Student: The target is the archaeal UPF0235 protein EYG36_05570: MPPDWLREADGASILDIYVQASANKTEIIGIEPWRERLKISVTARPRGGEANREVLQALAEWTGARASELSIVSGHSSRRKSVRIERIGPSRINALLED

The starting design is a 72-residue minibinder: SRAAEEERAYVRRLLALIIRYKRRVERRGADPDLVRIFRAYVYRLMRRVRNSRVLDDAFKREILREARALLQ

Folding the sequences together gives this model.
């Protein structure tokens, strides 16, 4: 069975995301069917920490989490990243997507 | 065949994800940017199904009918 883009670990959620940099606006777009990743657009250029910072800020705003509760756990230099969000379970994340 | 079974399962998974995405579009008031992305996903699924060398014709007809209905 293929891995799910959304996993639970010790009361946190781990999200597999796909980042579209240099977009017109920052937005949580939705699940990209073929990659099965949460697609997020950001306005920053693809290079470096600016896009990563914008991604984490967008996720924090979307979930209501504090910035300190989010971290990139893989893919720091890749469009394909995994983000850990502390103290938010997968059912909460799924509910936000249905919103 | 095994290849056909795997492709049928994959196509159904893609369709399910596209339907989930459609629900998001509807809940957000049919935002034009989201509608455009949604329609692109449906067209891509239809092209994959039409061009498949392993899917049987009955399955292709079923999925294409479902995909066209999503665009209505």
């Amino acid at each position: 069975m293929p891995p799910d883009w959304l996993r639970e670990a010790d009361g946190a959620s781990i999200l597999d995301i796909y980042v579209q940099a240099s977009a017109n606006k920052t937005e949580i777009i939705g699940i990209e069917p073929w990659r099965e990743r949460l697609k997020i657009s950001v306005t920053a250029r693809p290079r470096g920490g600016e896009a990563n910072r914008e991604v984490l800020q967008a996720l924090a705003e979307w979930t209501g989490a504090r910035a300190s509760e989010l971290s990139i756990v893989s893919g720091h230099s890749s469009r394909r990243k995994s983000v850990r969000i502390e103290r938010i379970g997968p059912s909460r994340i799924n509910a936000l997507l249905e919103d | 065949s095994r290849a056909a079974e795997e492709e049928r399962a994959y196509v159904r998974r893609l369709l399910a994800l596209i339907i989930r995405y459609k629900r998001r579009v509807e809940r957000r008031g049919a935002d034009p940017d989201l509608v455009r992305i949604f329609r692109a996903y449906v067209y891509r699924l239809m092209r994959r199904v039409r061009n498949s060398r392993v899917l049987d014709d009955a399955f292709k007809r079923e999925i294409l009918r479902e995909a066209r209905a999503l665009l209505q």

How does it sit?

Tutor: All structures and binding effects here are model predictions, so experiments might show something different. Two binder helices cover the target's stretch from I28 to E36. Binder L14, L17, I18 and Y41 gather around the target loop carrying P33 and W34, while binder Y21 and I37 rest on target I29. Binder R24 hydrogen-bonds to the target backbone at I28, I29 and L97.

Student: What does Y to K at position 10 do? The tyrosine only grazes target W34.

Tutor: Predicted affinity is higher, and this mutant becomes the parent sequence. The lysine forms a salt bridge with target E36, probably a better use of the position. Elsewhere, binder R28 gains a bridge to target E27, and binder D33 loses one to target K25.

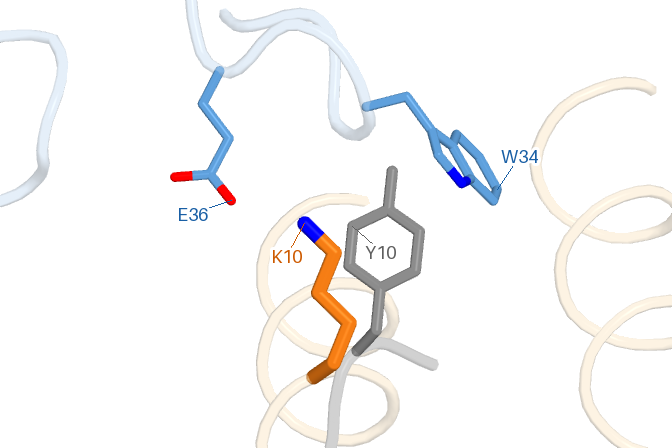
Y to K at position 10, with the old side chain gray, the new one orange, and target W34 and E36 blue. Here and below, any dashes link polar atoms that lie close in one sampled model; some don't hold up in repeat predictions, and the text doesn't count them.

Student: How about R to K at position 13 with R to N at position 44? The first arginine pairs with target E36, and the second lies against target W34.

Tutor: The modelled interaction gets much weaker, with no reliable placement for the binder. Either edit could be responsible, and neither is kept.

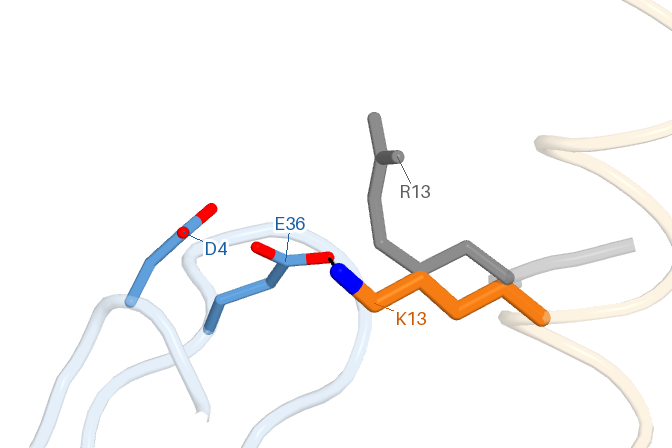
R to K at position 13, with target D4 and E36.

Student: And Y to R at position 41, whose ring lies against target E32, P33 and W34?

Tutor: Predicted affinity is far lower. No convincing bound arrangement emerges, perhaps because a flexible, charged chain cannot replace a broad ring against this loop.

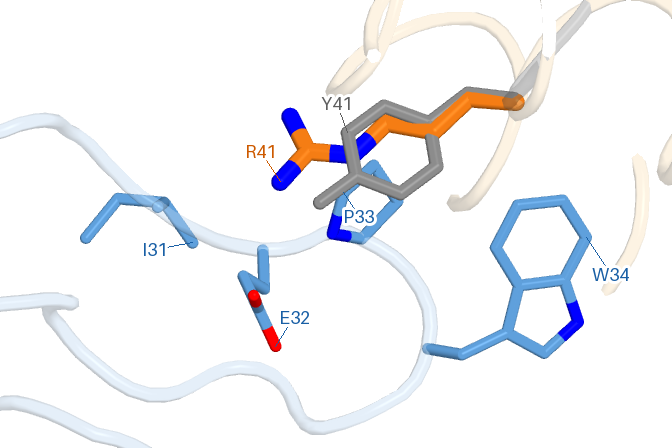
Y to R at position 41, overlaid on the parent's pose, with target I31, E32, P33 and W34.

Student: Binder R20 hydrogen-bonds to target N94 and forms a salt bridge with target E98. What about R to W at position 20?

Tutor: That is computed to be unfavorable. Tryptophan reaches target G30, I31 and L97, but this packing apparently fails to repay the lost polar contacts.

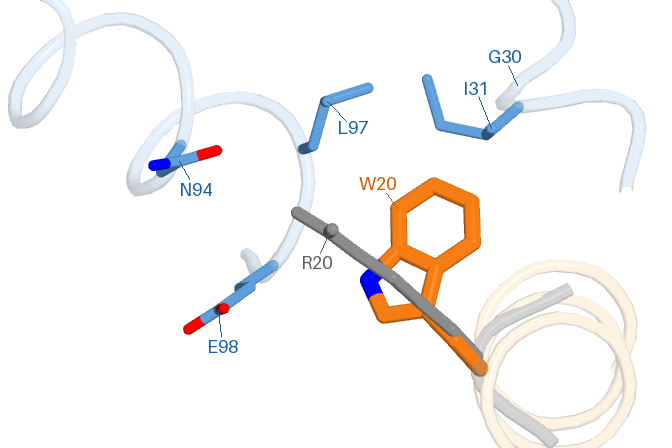
R to W at position 20, with target G30, I31, N94, L97 and E98.

Student: Suppose L to F at position 14 comes with L to Q at position 45. The former leucine sits on target P33 and W34, and the latter just brushes W34.

Tutor: Together they give much lower predicted affinity and leave the binding position uncertain. Extra bulk at 14 or polarity at 45 might disturb the packing, but their effects cannot be separated.

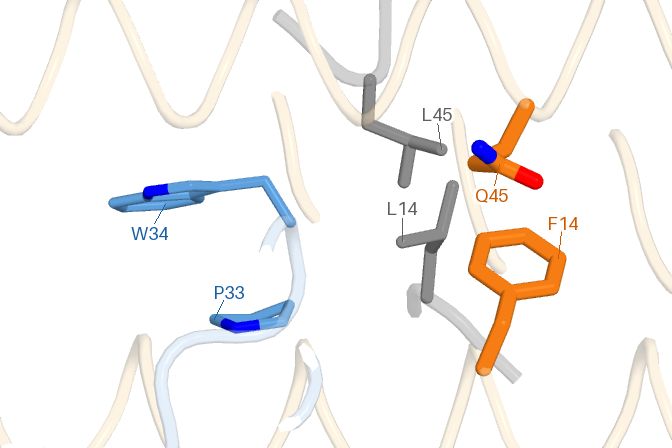
L to F at position 14 and L to Q at position 45, with target P33 and W34.

Student: What of R to K at position 27? The arginine lies against target E98 and D99 and hydrogen-bonds to their backbone.

Tutor: Predicted affinity is about the same, so the parent sequence keeps arginine. Lysine retains the packing without the hydrogen bonds, suggesting that a long, positive side chain suffices beside this acidic end of the target.

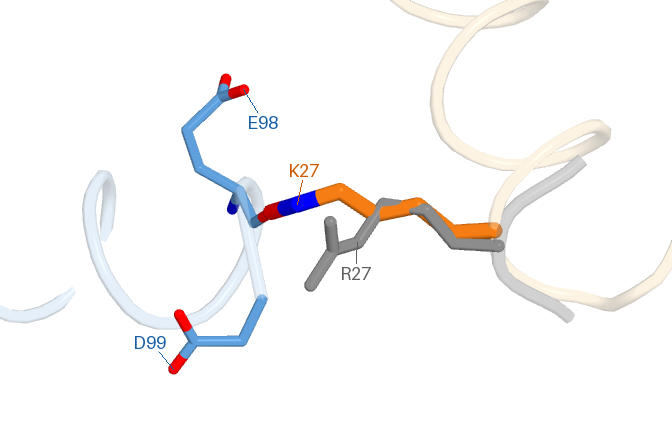
R to K at position 27, with target E98 and D99.

Student: What happens with R to N at position 13, where arginine forms its salt bridge with target E36?

Tutor: The edit is computed to be strongly unfavorable, and no dependable complex results. Asparagine is short and neutral, so it probably cannot replace the arginine's reach or charge.

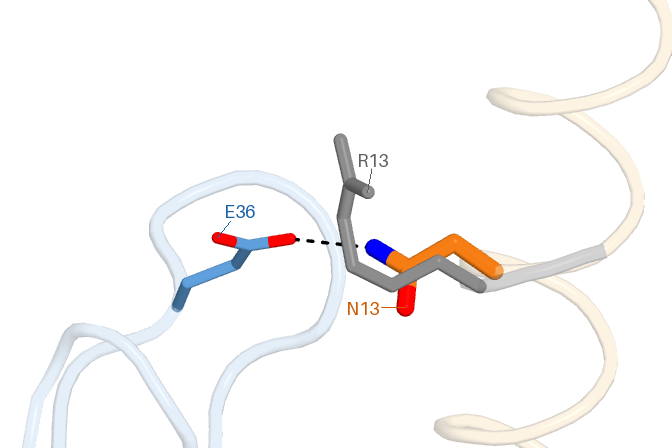
R to N at position 13, with target E36.

Student: And L to I at position 14, against target P33 and W34?

Tutor: The modelled interaction gets much stronger, making this the parent sequence. Isoleucine rests on target W34, and binder R44 gains a salt bridge with target E32, though it also nears the like-charged target R35. Binder I18 loses contact with target W34, and binder R28 its bridge to target E27. Branching closer to the backbone may let the helices settle differently around the loop.

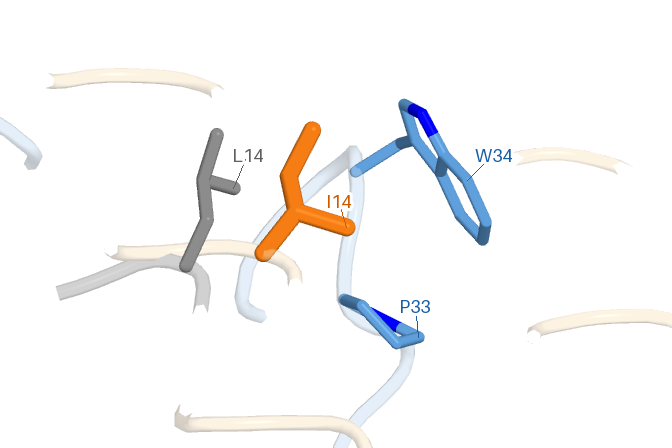
L to I at position 14, with target P33 and W34.

Student: Binder R44 now pairs with target E32 and leans on W34, near R35. What does R to F at position 44 do?

Tutor: Predicted affinity is much lower, and the binder has no clear placement. Phenylalanine removes any repulsion from target R35, but losing the salt bridge probably matters more.

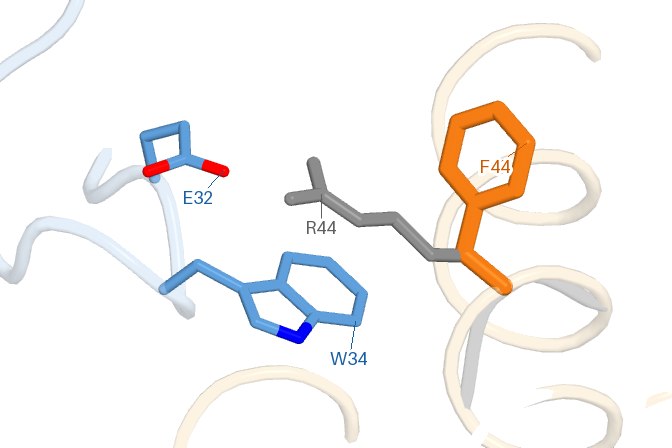
R to F at position 44, overlaid on the parent's pose, with target E32 and W34.

Student: How about D to H at position 33? In the current parent sequence, the aspartate pairs with target K25.

Tutor: The modelled interaction is essentially unchanged, and aspartate stays. Histidine only skims target E27 and I29, so the salt bridge seems dispensable.

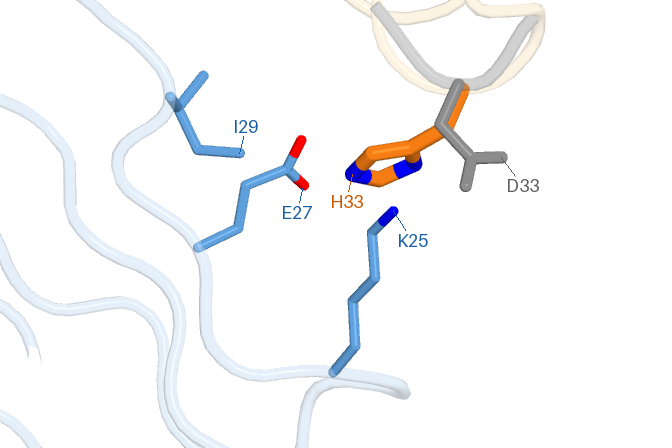
D to H at position 33, with target K25, E27 and I29.

Student: Binder L34 makes only light contact with target E27 and I29. What about L to D at position 34?

Tutor: It is computed to be highly unfavorable, with no trustworthy bound structure. Aspartate would put a negative charge beside an acidic and a hydrophobic target residue, and might also destabilize the binder's fold.

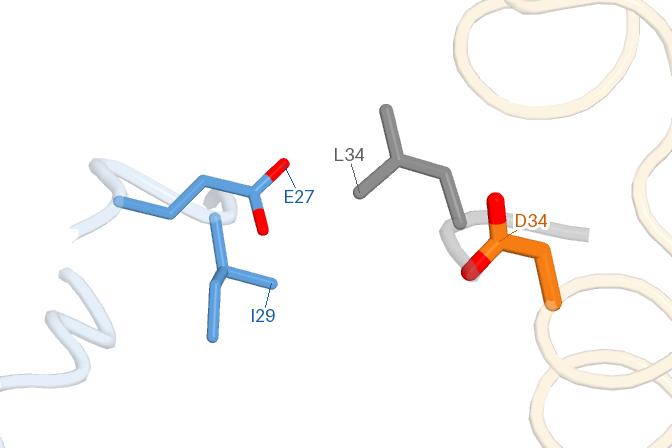
L to D at position 34, with target E27 and I29.

Student: What follows from I to Y at position 14, where isoleucine meets target W34?

Tutor: The modelled interaction gets weaker. Tyrosine touches target P33 and W34, but binder R44 loses its bridge to target E32, possibly because the larger ring shifts the fit.

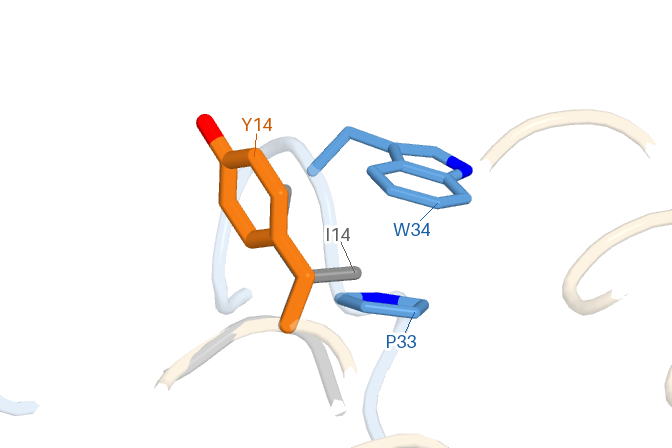
I to Y at position 14, with target P33 and W34.

Student: And I to V at position 14 with D to E at position 33? The old residues contact target W34 and K25, respectively.

Tutor: This mutant has lower predicted affinity. Valine still meets target W34, while glutamate finds no lasting partner. Binder L17 and R28 gain contacts with target I31 and E27, respectively, but binder R44 loses its bridge to target E32. That loss may matter, though neither edit can be singled out.

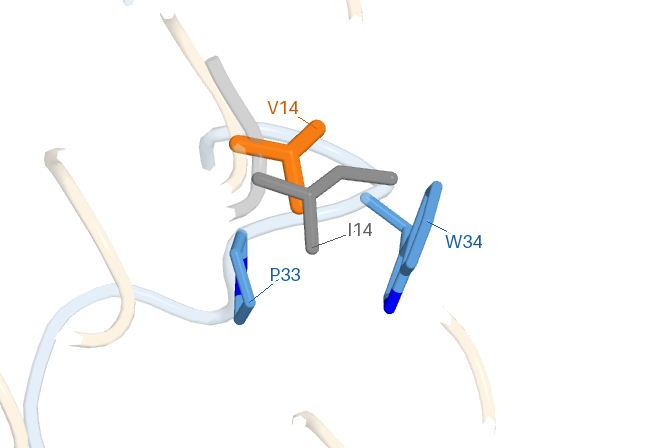
I to V at position 14, with target P33 and W34.

Student: What about R to W at position 44, replacing the arginine that contacts target E32 and W34?

Tutor: The modelled interaction gets far weaker, and how the binder would sit is unclear. As with phenylalanine, an aromatic ring seems a poor substitute for a flexible, positive side chain.

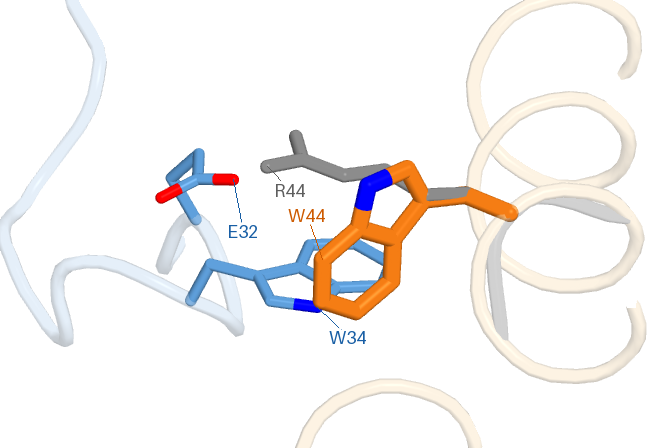
R to W at position 44, overlaid on the parent's pose, with target E32 and W34.

Student: Binder R48 hardly reaches target W34. How does R to F at position 48 fare?

Tutor: Predicted affinity holds roughly steady, and the edit is not kept. Phenylalanine makes no consistent target contact, so the position looks peripheral. Elsewhere, binder R20 gains a hydrogen bond to target N94.

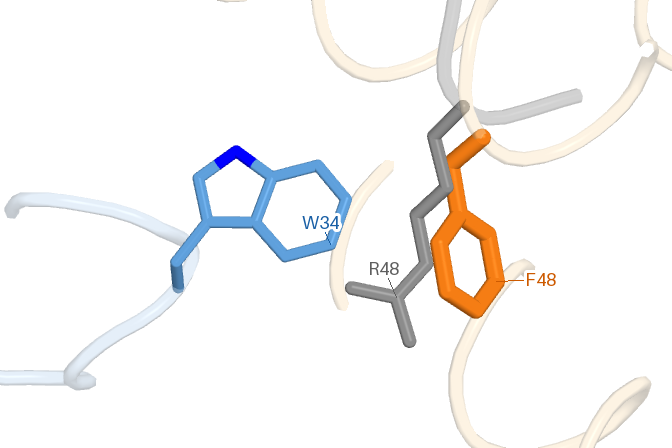
R to F at position 48, with target W34.

Student: And Y to F at position 41, against target E32, P33 and W34?

Tutor: Predicted affinity is far lower. The ring keeps those neighbors, although binder R24 loses its packing against target L97. The hydroxyl appears important, but the contacts do not explain why.

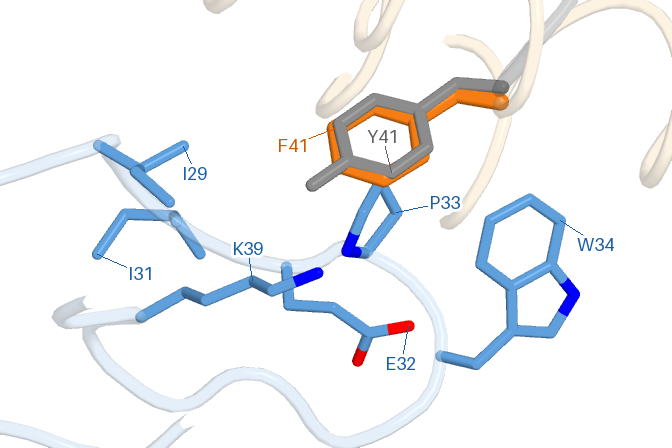
Y to F at position 41, with target I29, I31, E32, P33, W34 and K39.

Student: What about Y to F at position 21 with D to H at position 33? The tyrosine covers target I29 and G30, and the aspartate pairs with target K25.

Tutor: The pair is computed to be favorable, and both edits enter the parent sequence. Phenylalanine covers the same residues, while histidine lightly brushes target K25, E27 and I29. Since histidine alone changes little, the gain probably comes from position 21, where a less polar ring may suit the surface, though the edits could cooperate.

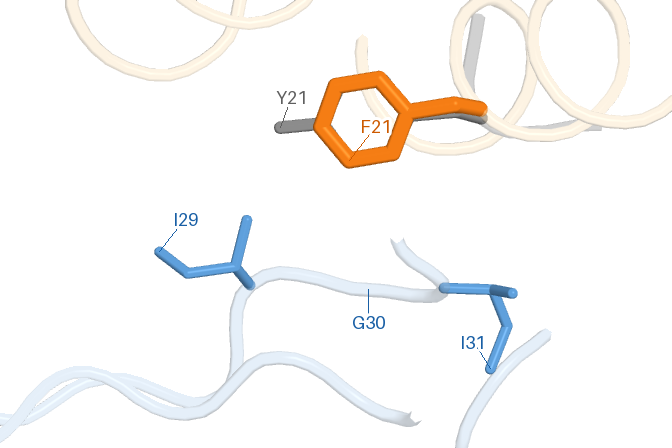
Y to F at position 21, with target I29, G30 and I31.

Student: How does Y to L at position 41 compare? The tyrosine still spans target E32, P33 and W34.

Tutor: The modelled interaction gets much weaker. Of those residues, leucine retains only P33, so it probably covers too little of the loop, even though binder R48 now meets target W34.

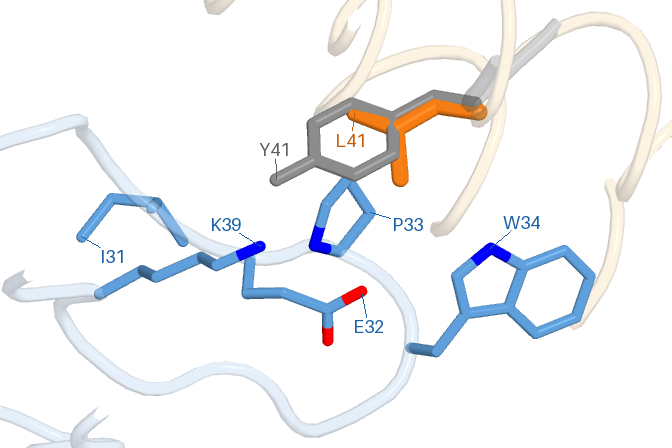
Y to L at position 41, with target I31, E32, P33, W34 and K39.

Student: Which design is best overall?

Tutor: The one carrying K10, I14, F21 and H33, with far higher predicted affinity than the start and a confidently modelled interface: SRAAEEERAKVRRILALIIRFKRRVERRGADPHLVRIFRAYVYRLMRRVRNSRVLDDAFKREILREARALLQ

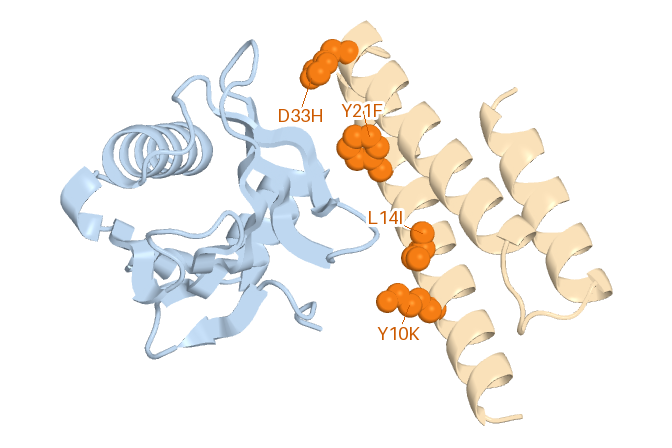
The final complex, with the target pale blue, the binder pale orange, and side chains that differ from the start as orange spheres.

Student: So what does this target want from a binder?

Tutor: The predictions favor a close fit around target P33 and W34, with isoleucine at binder position 14 and tyrosine at 41, supported by binder L17 and I18. Over target I29 they favor hydrophobic side chains, as in binder F21, L34 and I37. Positive residues surround this core: binder K10 and R13 for target E36, R44 for target E32, and R20 and R27 for target E98. Binder R24 holds the target backbone, though no mutant tests it.

Binder positions 33 and 48 appear more tolerant, and 27 accepts lysine. The predictions argue against aromatic rings at 14, 20 or 44, a short neutral residue at 13, a negative charge at 34, and replacing the tyrosine at 41, even with phenylalanine.